A tryptophan flanked by leucines and alanines is the landmark of a largely helical site on the target, a DUF1353 domain-containing protein from Pseudomonadaceae. Its partner here is a 77-residue minibinder. All structures and binding outcomes below come from prediction rather than experiment.

Target sequence: MPFESDLELRHRPGHTRWEVIRVLQYRTRDGRLITVPVGYLSDLASVPHLARRIVDPQTPAARRPSVVHDRIYTHETHRFTKAEADRIFYDALREEGMNTALAWLMYQAVRIGGRGTWSA

Starting binder: SQADTLEFLRATQSIFQNMLAANKALGGRDAELRSNIAAFKAAMLRVYRIYREEMGDRLTAEVKQEVEDYNRFVRAA

Predicted complex (target, then binder):
């Protein structure tokens, strides 16, 4: 399984960010391991406002892919290009069972709309 | 940005056109493809509503025209 652990998040009342409370690990199709550590605060900034209105990133199919995508954008820019990060997002959404058409739409949204949030 | 909006709308239309062409080539016999087309059309209409109704004041005349052309394309398909 590409996701090698379950996602556990803590929602803080009155806050927009979610805290990862269990290590989340994702293995890419080319074998690279992405680790999201306990304590990581995800605000999903890498998923544009439009994309979040099309699919809520808190839905079961979108939760883990959105956290991994955000982690890559904030902490893994020396290991991945933006193009790789956005494709990983697409792949992860599909692996979580998101309909192909919706996953592809979300991919286009981050590919185009995420240009301003990539920090490399 | 307005350029990013145009690129997104055009990419979305291109993908949908490819799905429709593939469905025609298969004679409509692929049930998963038919389901994906229906879901994508619904998502495209959701995108239209967002741009038309919630972001309209922030769009240039050119982008507004593209949003309306996008809607016509989706509804005709």
């Amino acid at each position: 399984m590409p996701f090698e652990s379950d996602l556990e998040l803590r929602h803080r009342p009155g806050h927009t960010r979610w805290e990862v409370i269990r290590v989340l690990q994702y293995r890419t199709r080319d074998g690279r391991l992405i680790t999201v550590p306990v304590g990581y605060l995800s605000d999903l900034a890498s998923v544009p406002h439009l994309a979040r209105r099309i699919v809520d990133p808190q839905t079961p199919a979108a939760r883990r892919p959105s956290v991994v995508h955000d982690r890559i954008y904030t902490h893994e820019t020396h290991r991945f290009t933006k193009a790789e990060a956005d494709r990983i997002f697409y792949d992860a959404l599909r692996e979580e069972g998101m309909n192909t058409a919706l996953a592809w739409l979300m991919y286009q949204a981050v590919r185009i709309g995420g240009r301003g949030t990539w920090s490399a | 940005s307005q350029a990013d909006t145009l690129e997104f709308l055009r990419a979305t239309q291109s993908i949908f056109q490819n799905m429709l062409a593939a469905n025609k080539a298969l004679g409509g016999r692929d049930a998963e493809l038919r389901s994906n087309i229906a879901a994508f059309k619904a998502a495209m209409l959701r995108v239209y509503r967002i741009y038309r109704e919630e972001m309209g004041d922030r769009l240039t005349a050119e982008v507004k025209q593209e949003v309306e052309d996008y809607n016509r394309f989706v509804r005709a398909a």

Every mutation is in the binder, and each variant is compared with the working design, the best one so far. At first that is the starting binder, which cannot be placed reliably on the target, so its contacts are unknown.

## Variant 1

How does Glu7Trp/Phe8Ser, at neighbouring positions in the binder's first helix, change binding?

It erodes predicted binding, and the placement stays uncertain. Losing an acid, adding a bulky ring or removing the ring next door could each be responsible.

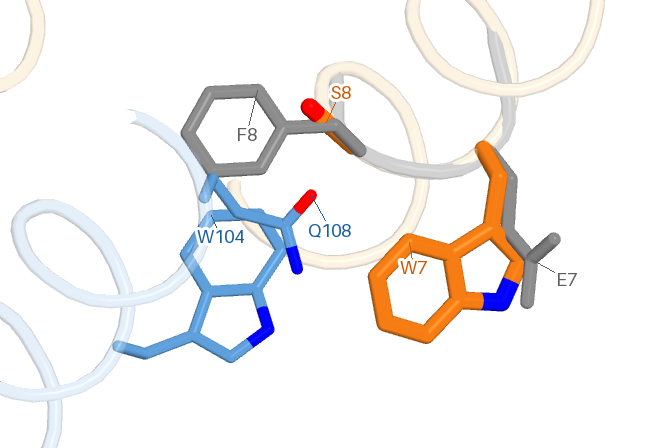
Glu7Trp/Phe8Ser near target Trp104 and Gln108, with the old binder laid onto the new pose, old side chains gray, new ones orange and target residues blue. Dashes in these pictures mark polar contacts in a single prediction; the text follows the consensus of the predictions, so the two can differ.

## Variant 2

What happens to binding with Phe40Lys/Ile50Phe/Glu54Gln, all in the second helix?

Binding is predicted to weaken. Adding a lysine and neutralizing a glutamate makes the binder more positive, which may suit this arginine-bearing site poorly, but no dependable pose supports that inference.

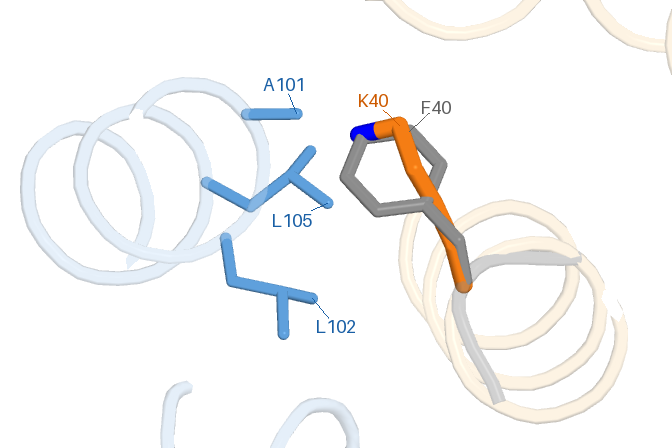
Phe40Lys near target Ala101, Leu102 and Leu105, with the old binder laid onto the new pose.

## Variant 3

What effect does Phe8Tyr/Glu54Tyr, which puts a tyrosine in each of those helices, have on affinity?

Predicted affinity decreases. One mutation adds a hydroxyl to a nonpolar ring and the other removes a charge. With the binder still unplaced, contacts cannot say which matters.

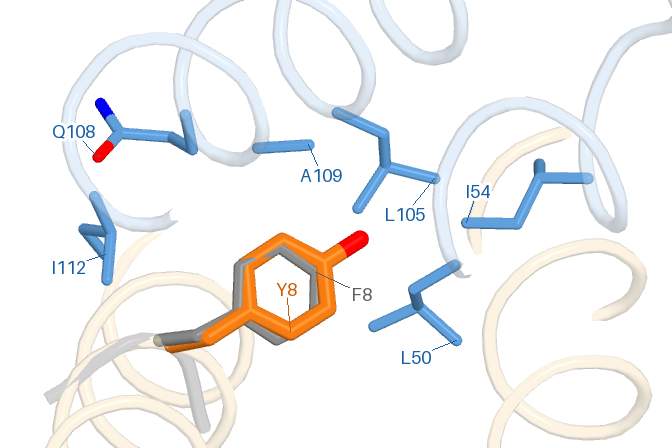
Phe8Tyr among target Leu50, Ile54, Leu105, Gln108, Ala109 and Ile112.

## Variant 4

How does Phe40Asn, exchanging an aromatic ring for a small polar amide, change binding?

It leaves predicted binding about as is and is not kept. The pose remains unresolved, and the ring apparently contributes little in this background.

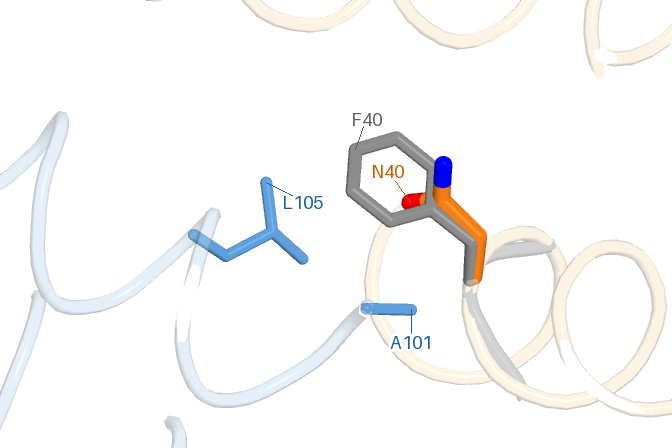
Phe40Asn beside target Ala101 and Leu105.

## Variant 5

What happens if we go with Glu54Tyr alone?

Binding is expected to get weaker. No contacts can be read, but this isolated change suggests that binder position 54 prefers a flexible acid to a neutral ring.

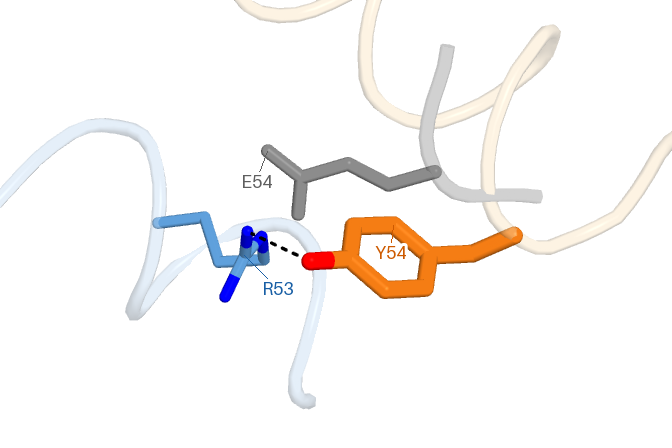
Glu54Tyr beside target Arg53.

## Variant 6

How does affinity respond to Asn36Leu/Arg46Trp, which makes the second helix more hydrophobic?

Computed affinity drops, again without a settled pose. Extra nonpolar surface does not seem to be enough, though the cost cannot be assigned to either mutation.

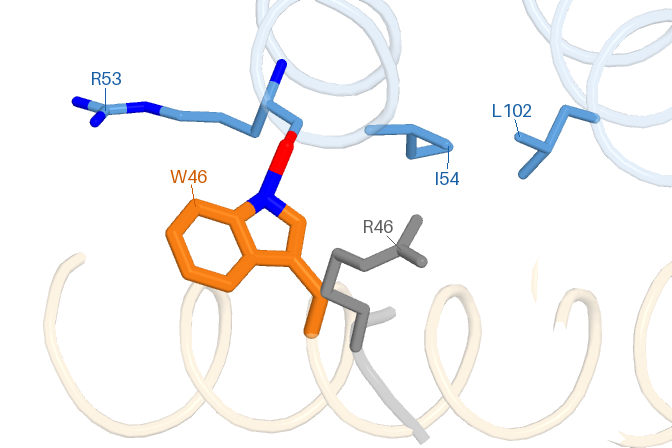
Arg46Trp with target Arg53, Ile54 and Leu102.

## Variant 7

How does Phe8Gln/Phe40Leu, which replaces one ring with an amide and another with a branched hydrocarbon, change binding?

It erodes predicted binding, so the starting binder remains the working design. The placement is too uncertain to explain the loss, although every variant lacking binder Phe8 has so far fallen behind.

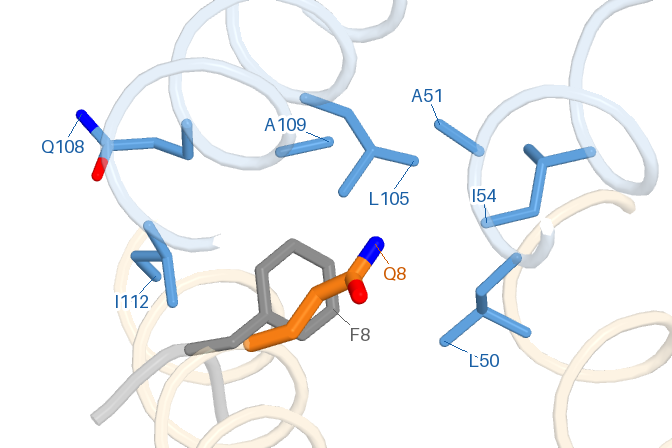
Phe8Gln among target Leu50, Ile54, Leu105, Gln108, Ala109 and Ile112.

## Variant 8

What happens to binding with Ile15Gly, which removes a side chain from the first helix?

Predicted binding improves, and Ile15Gly is carried forward. The binder now takes a well-defined position, with its Gly15 just grazing target Trp104. Glycine usually destabilizes a helix, so the likely compensation is space: the branched isoleucine may have crowded the tryptophan and kept the helix from settling against the target.

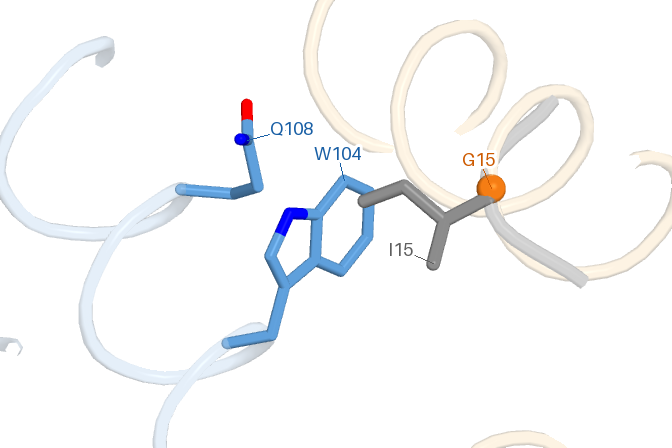
Ile15Gly beside target Trp104 and Gln108.

## Variant 9

Binder Gly15 brushes target Trp104, binder Met44 rests on target Leu105, and binder Glu54 forms a salt bridge with target Arg53. What does Gly15Val/Met44Gly/Glu54Trp do to affinity?

Predicted affinity decreases, and the defined pose disappears. Valine branches near the backbone as isoleucine does and may bring back the crowding, but giving up the methionine packing or the salt bridge could also explain it.

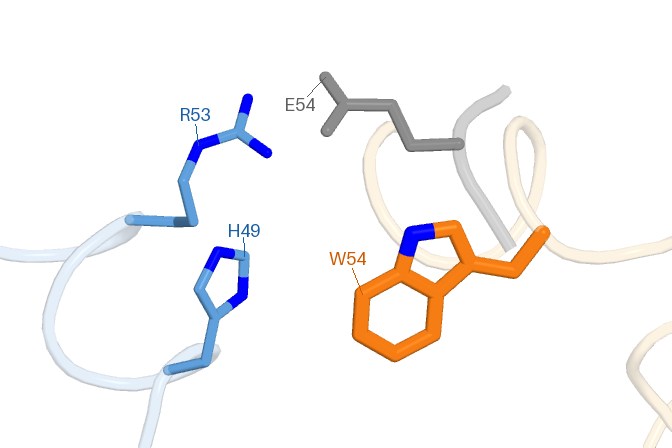
Glu54Trp near target His49 and Arg53, with the variant laid onto the earlier design's pose.

## Variant 10

Binder Thr12 lies against target Trp104 and Leu105, binder Arg46 skims target Arg53 and Ile54, and binder Tyr51 leans on target Leu50. How does Thr12Trp/Arg46Trp/Tyr51Phe change binding?

It erodes predicted binding severely, leaving no reliable placement. A tryptophan may be too large for the space the threonine fills, although the other two mutations could share the blame.

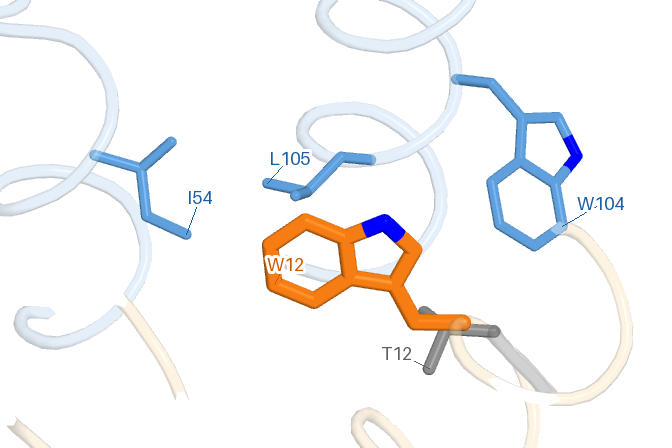
Thr12Trp with target Ile54, Trp104 and Leu105.

## Variant 11

Binder Glu7 makes a salt bridge with target Arg111 and packs against target Ile112. What happens if we go with Glu7Ala?

Very little: predicted binding is roughly unchanged, and the glutamate stays. Alanine loses the salt bridge but still meets target Ile112. The charge pair seems to add little, perhaps because water competes well for both partners.

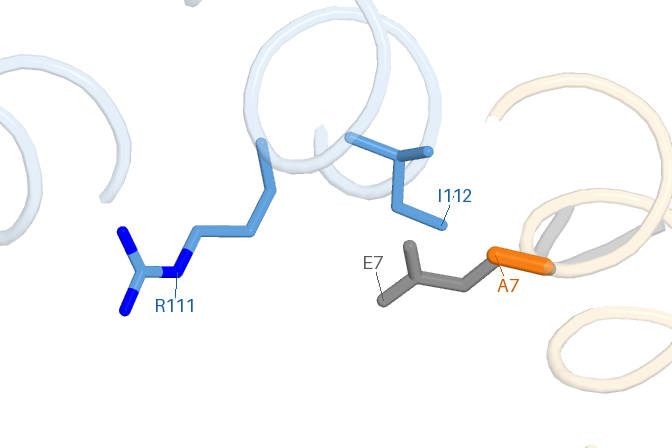
Glu7Ala beside target Arg111 and Ile112.

## Variant 12

Binder Asn36 forms a hydrogen bond with Asn99, in a loop of the target. What is the effect of Asn36His on affinity?

Modelled affinity falls, and the pose becomes uncertain. Histidine can also make hydrogen bonds, but its larger ring probably cannot reproduce the geometry of the small amide.

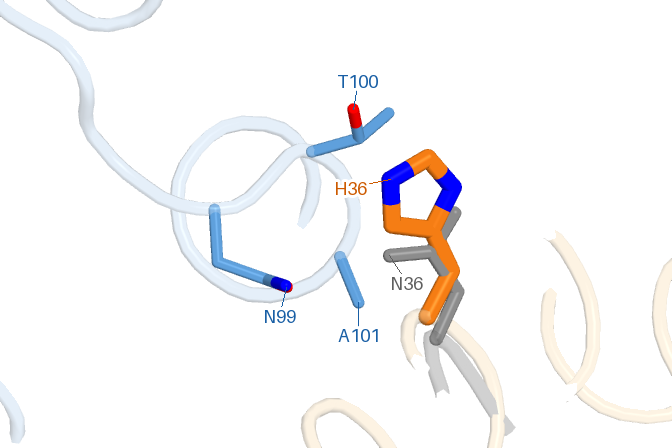
Asn36His near target Asn99, Thr100 and Ala101.

## Variant 13

Binder Phe8 nestles among target Leu50, Gln108, Ala109 and Ile112. How does Phe8Gln by itself change binding?

It sharply erodes predicted binding, and the binder no longer has a clear position. A polar amide is probably a poor substitute for a ring in this mostly nonpolar patch. That reading fits the earlier variants carrying serine, glutamine or even tyrosine here, though each had a second mutation.

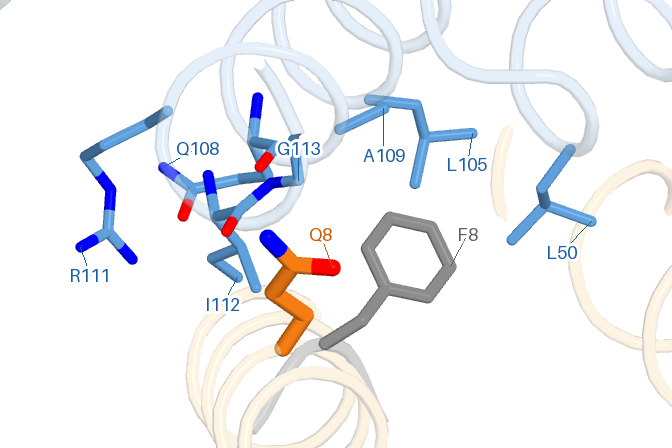
Phe8Gln among target Leu50, Leu105, Gln108, Ala109 and Ile112, with the variant laid onto the earlier design's pose.

## Variant 14

Binder Ala11 lightly contacts target Trp104, Gln108, Arg111 and Ile112. Binder Arg46 grazes target Arg53 and Ile54, while binder Tyr51 rests on target Leu50. How does affinity respond to Ala11Gln/Arg46Ile/Tyr51Thr?

There is no discernible effect on predicted affinity, and the mutations are not kept. Binder Gln11 packs against target Ile112, and binder Ile46 retains the arginine's light contacts. Binder Thr51 finds no lasting partner, and binder Met44 stops packing against target Leu105. Gains and losses may cancel, or these positions may simply be tolerant.

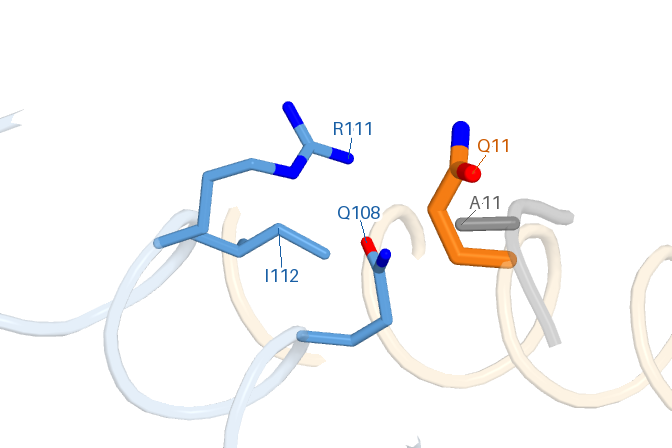
Ala11Gln beside target Gln108, Arg111 and Ile112.

## Variant 15

Binder Phe40 sits against target Ala101, Trp104 and Leu105, and binder Ile50 against target Leu50 and Arg53. What happens to binding with Phe40Leu/Ile50Met?

Predicted binding improves greatly, and both mutations enter the working design. Binder Leu40 packs against target Leu105, while binder Met50 keeps the isoleucine's partners and also reaches target His49. Elsewhere, binder Glu7 gains a salt bridge with target Arg115, and binder Met44 loses its packing with target Leu105.

The smaller leucine may let the helix seat better while the longer methionine covers more surface, but neither is tested alone. Phe40Leu also appears in Variant 7, where the loss of binder Phe8 or the presence of binder Ile15 may have masked any benefit.

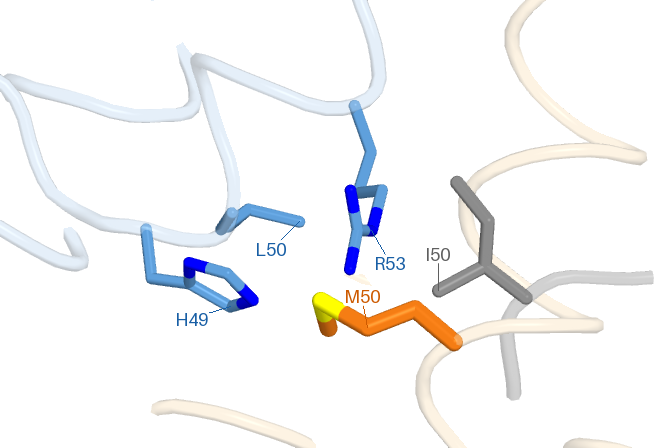
Ile50Met with target His49, Leu50 and Arg53.

## Variant 16

Binder Ala11 now skims target Trp104, Gln108 and Arg111, binder Ser35 just reaches target Asn99, and binder Met50 lies across target His49, Leu50 and Arg53. How does Ala11Glu/Ser35Gly/Met50Tyr change binding?

It boosts predicted binding, and all three mutations are kept. Binder Glu11 adds a faint contact with target Ile112, binder Gly35 and Tyr50 keep their predecessors' partners, and binder Leu40 gains packing against target Trp104. A flat tyrosine ring may suit the histidine and arginine, and an added acid may complement the nearby positive charge. The contacts change too little to single out a cause.

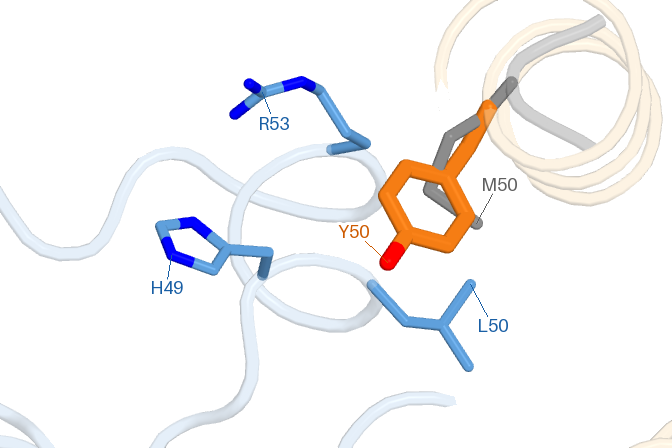
Met50Tyr with target His49, Leu50 and Arg53.

## What the target wants

Variant 16 is the best design overall, with predicted binding far better than that of the starting binder and a confidently modelled interface. It carries Ala11Glu/Ile15Gly/Ser35Gly/Phe40Leu/Ile50Tyr.

Final binder: SQADTLEFLRETQSGFQNMLAANKALGGRDAELRGNIAALKAAMLRVYRYYREEMGDRLTAEVKQEVEDYNRFVRAA

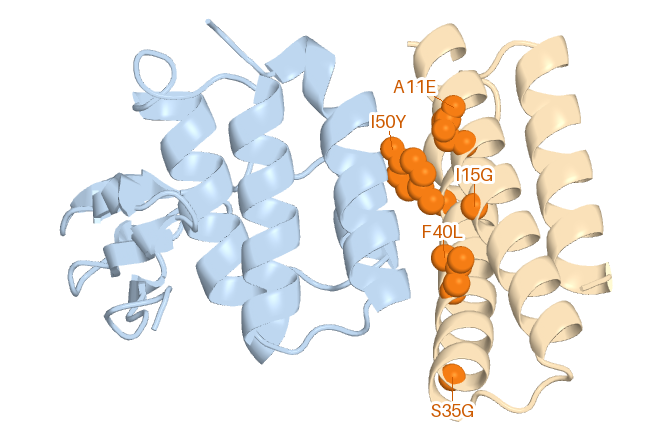
The whole final complex, with the target pale blue, the binder pale orange and side chains that differ from the start as orange spheres.

On the first helix, the predictions favor a nonpolar ring and room for the target's tryptophan. Binder Phe8 packs among target Leu50, Leu105, Gln108, Ala109 and Ile112. Compact binder Thr12 meets target Trp104, Leu105 and Gln108, and glycine at binder position 15 appears to supply the clearance. Binder Met19 extends the contact to target Ala101. Binder Asp4 pairs with target Arg115, and binder Glu7 with target Arg111 and Arg115, although Glu7 is dispensable in the earlier design where it is replaced alone.

On the second helix, they favor a small amide, binder Asn36, hydrogen-bonded to target Asn99, and an acid, binder Glu54, paired with target Arg53. Between them, binder Leu40 packs against target Trp104 and Leu105, and binder Tyr50 against target His49, Leu50 and Arg53, though both are favored only as parts of combined changes. Binder Val47 and Tyr51 add packing around target Leu50, and binder Arg46 hydrogen-bonds to the backbone of target Arg53 and Ile54.

The predictions argue against a polar residue at binder position 8, a branched one at 15, histidine at 36 and loss of the acid at 54. Tryptophan at binder position 12 or 46 also looks best avoided, on the weaker evidence of combined mutations.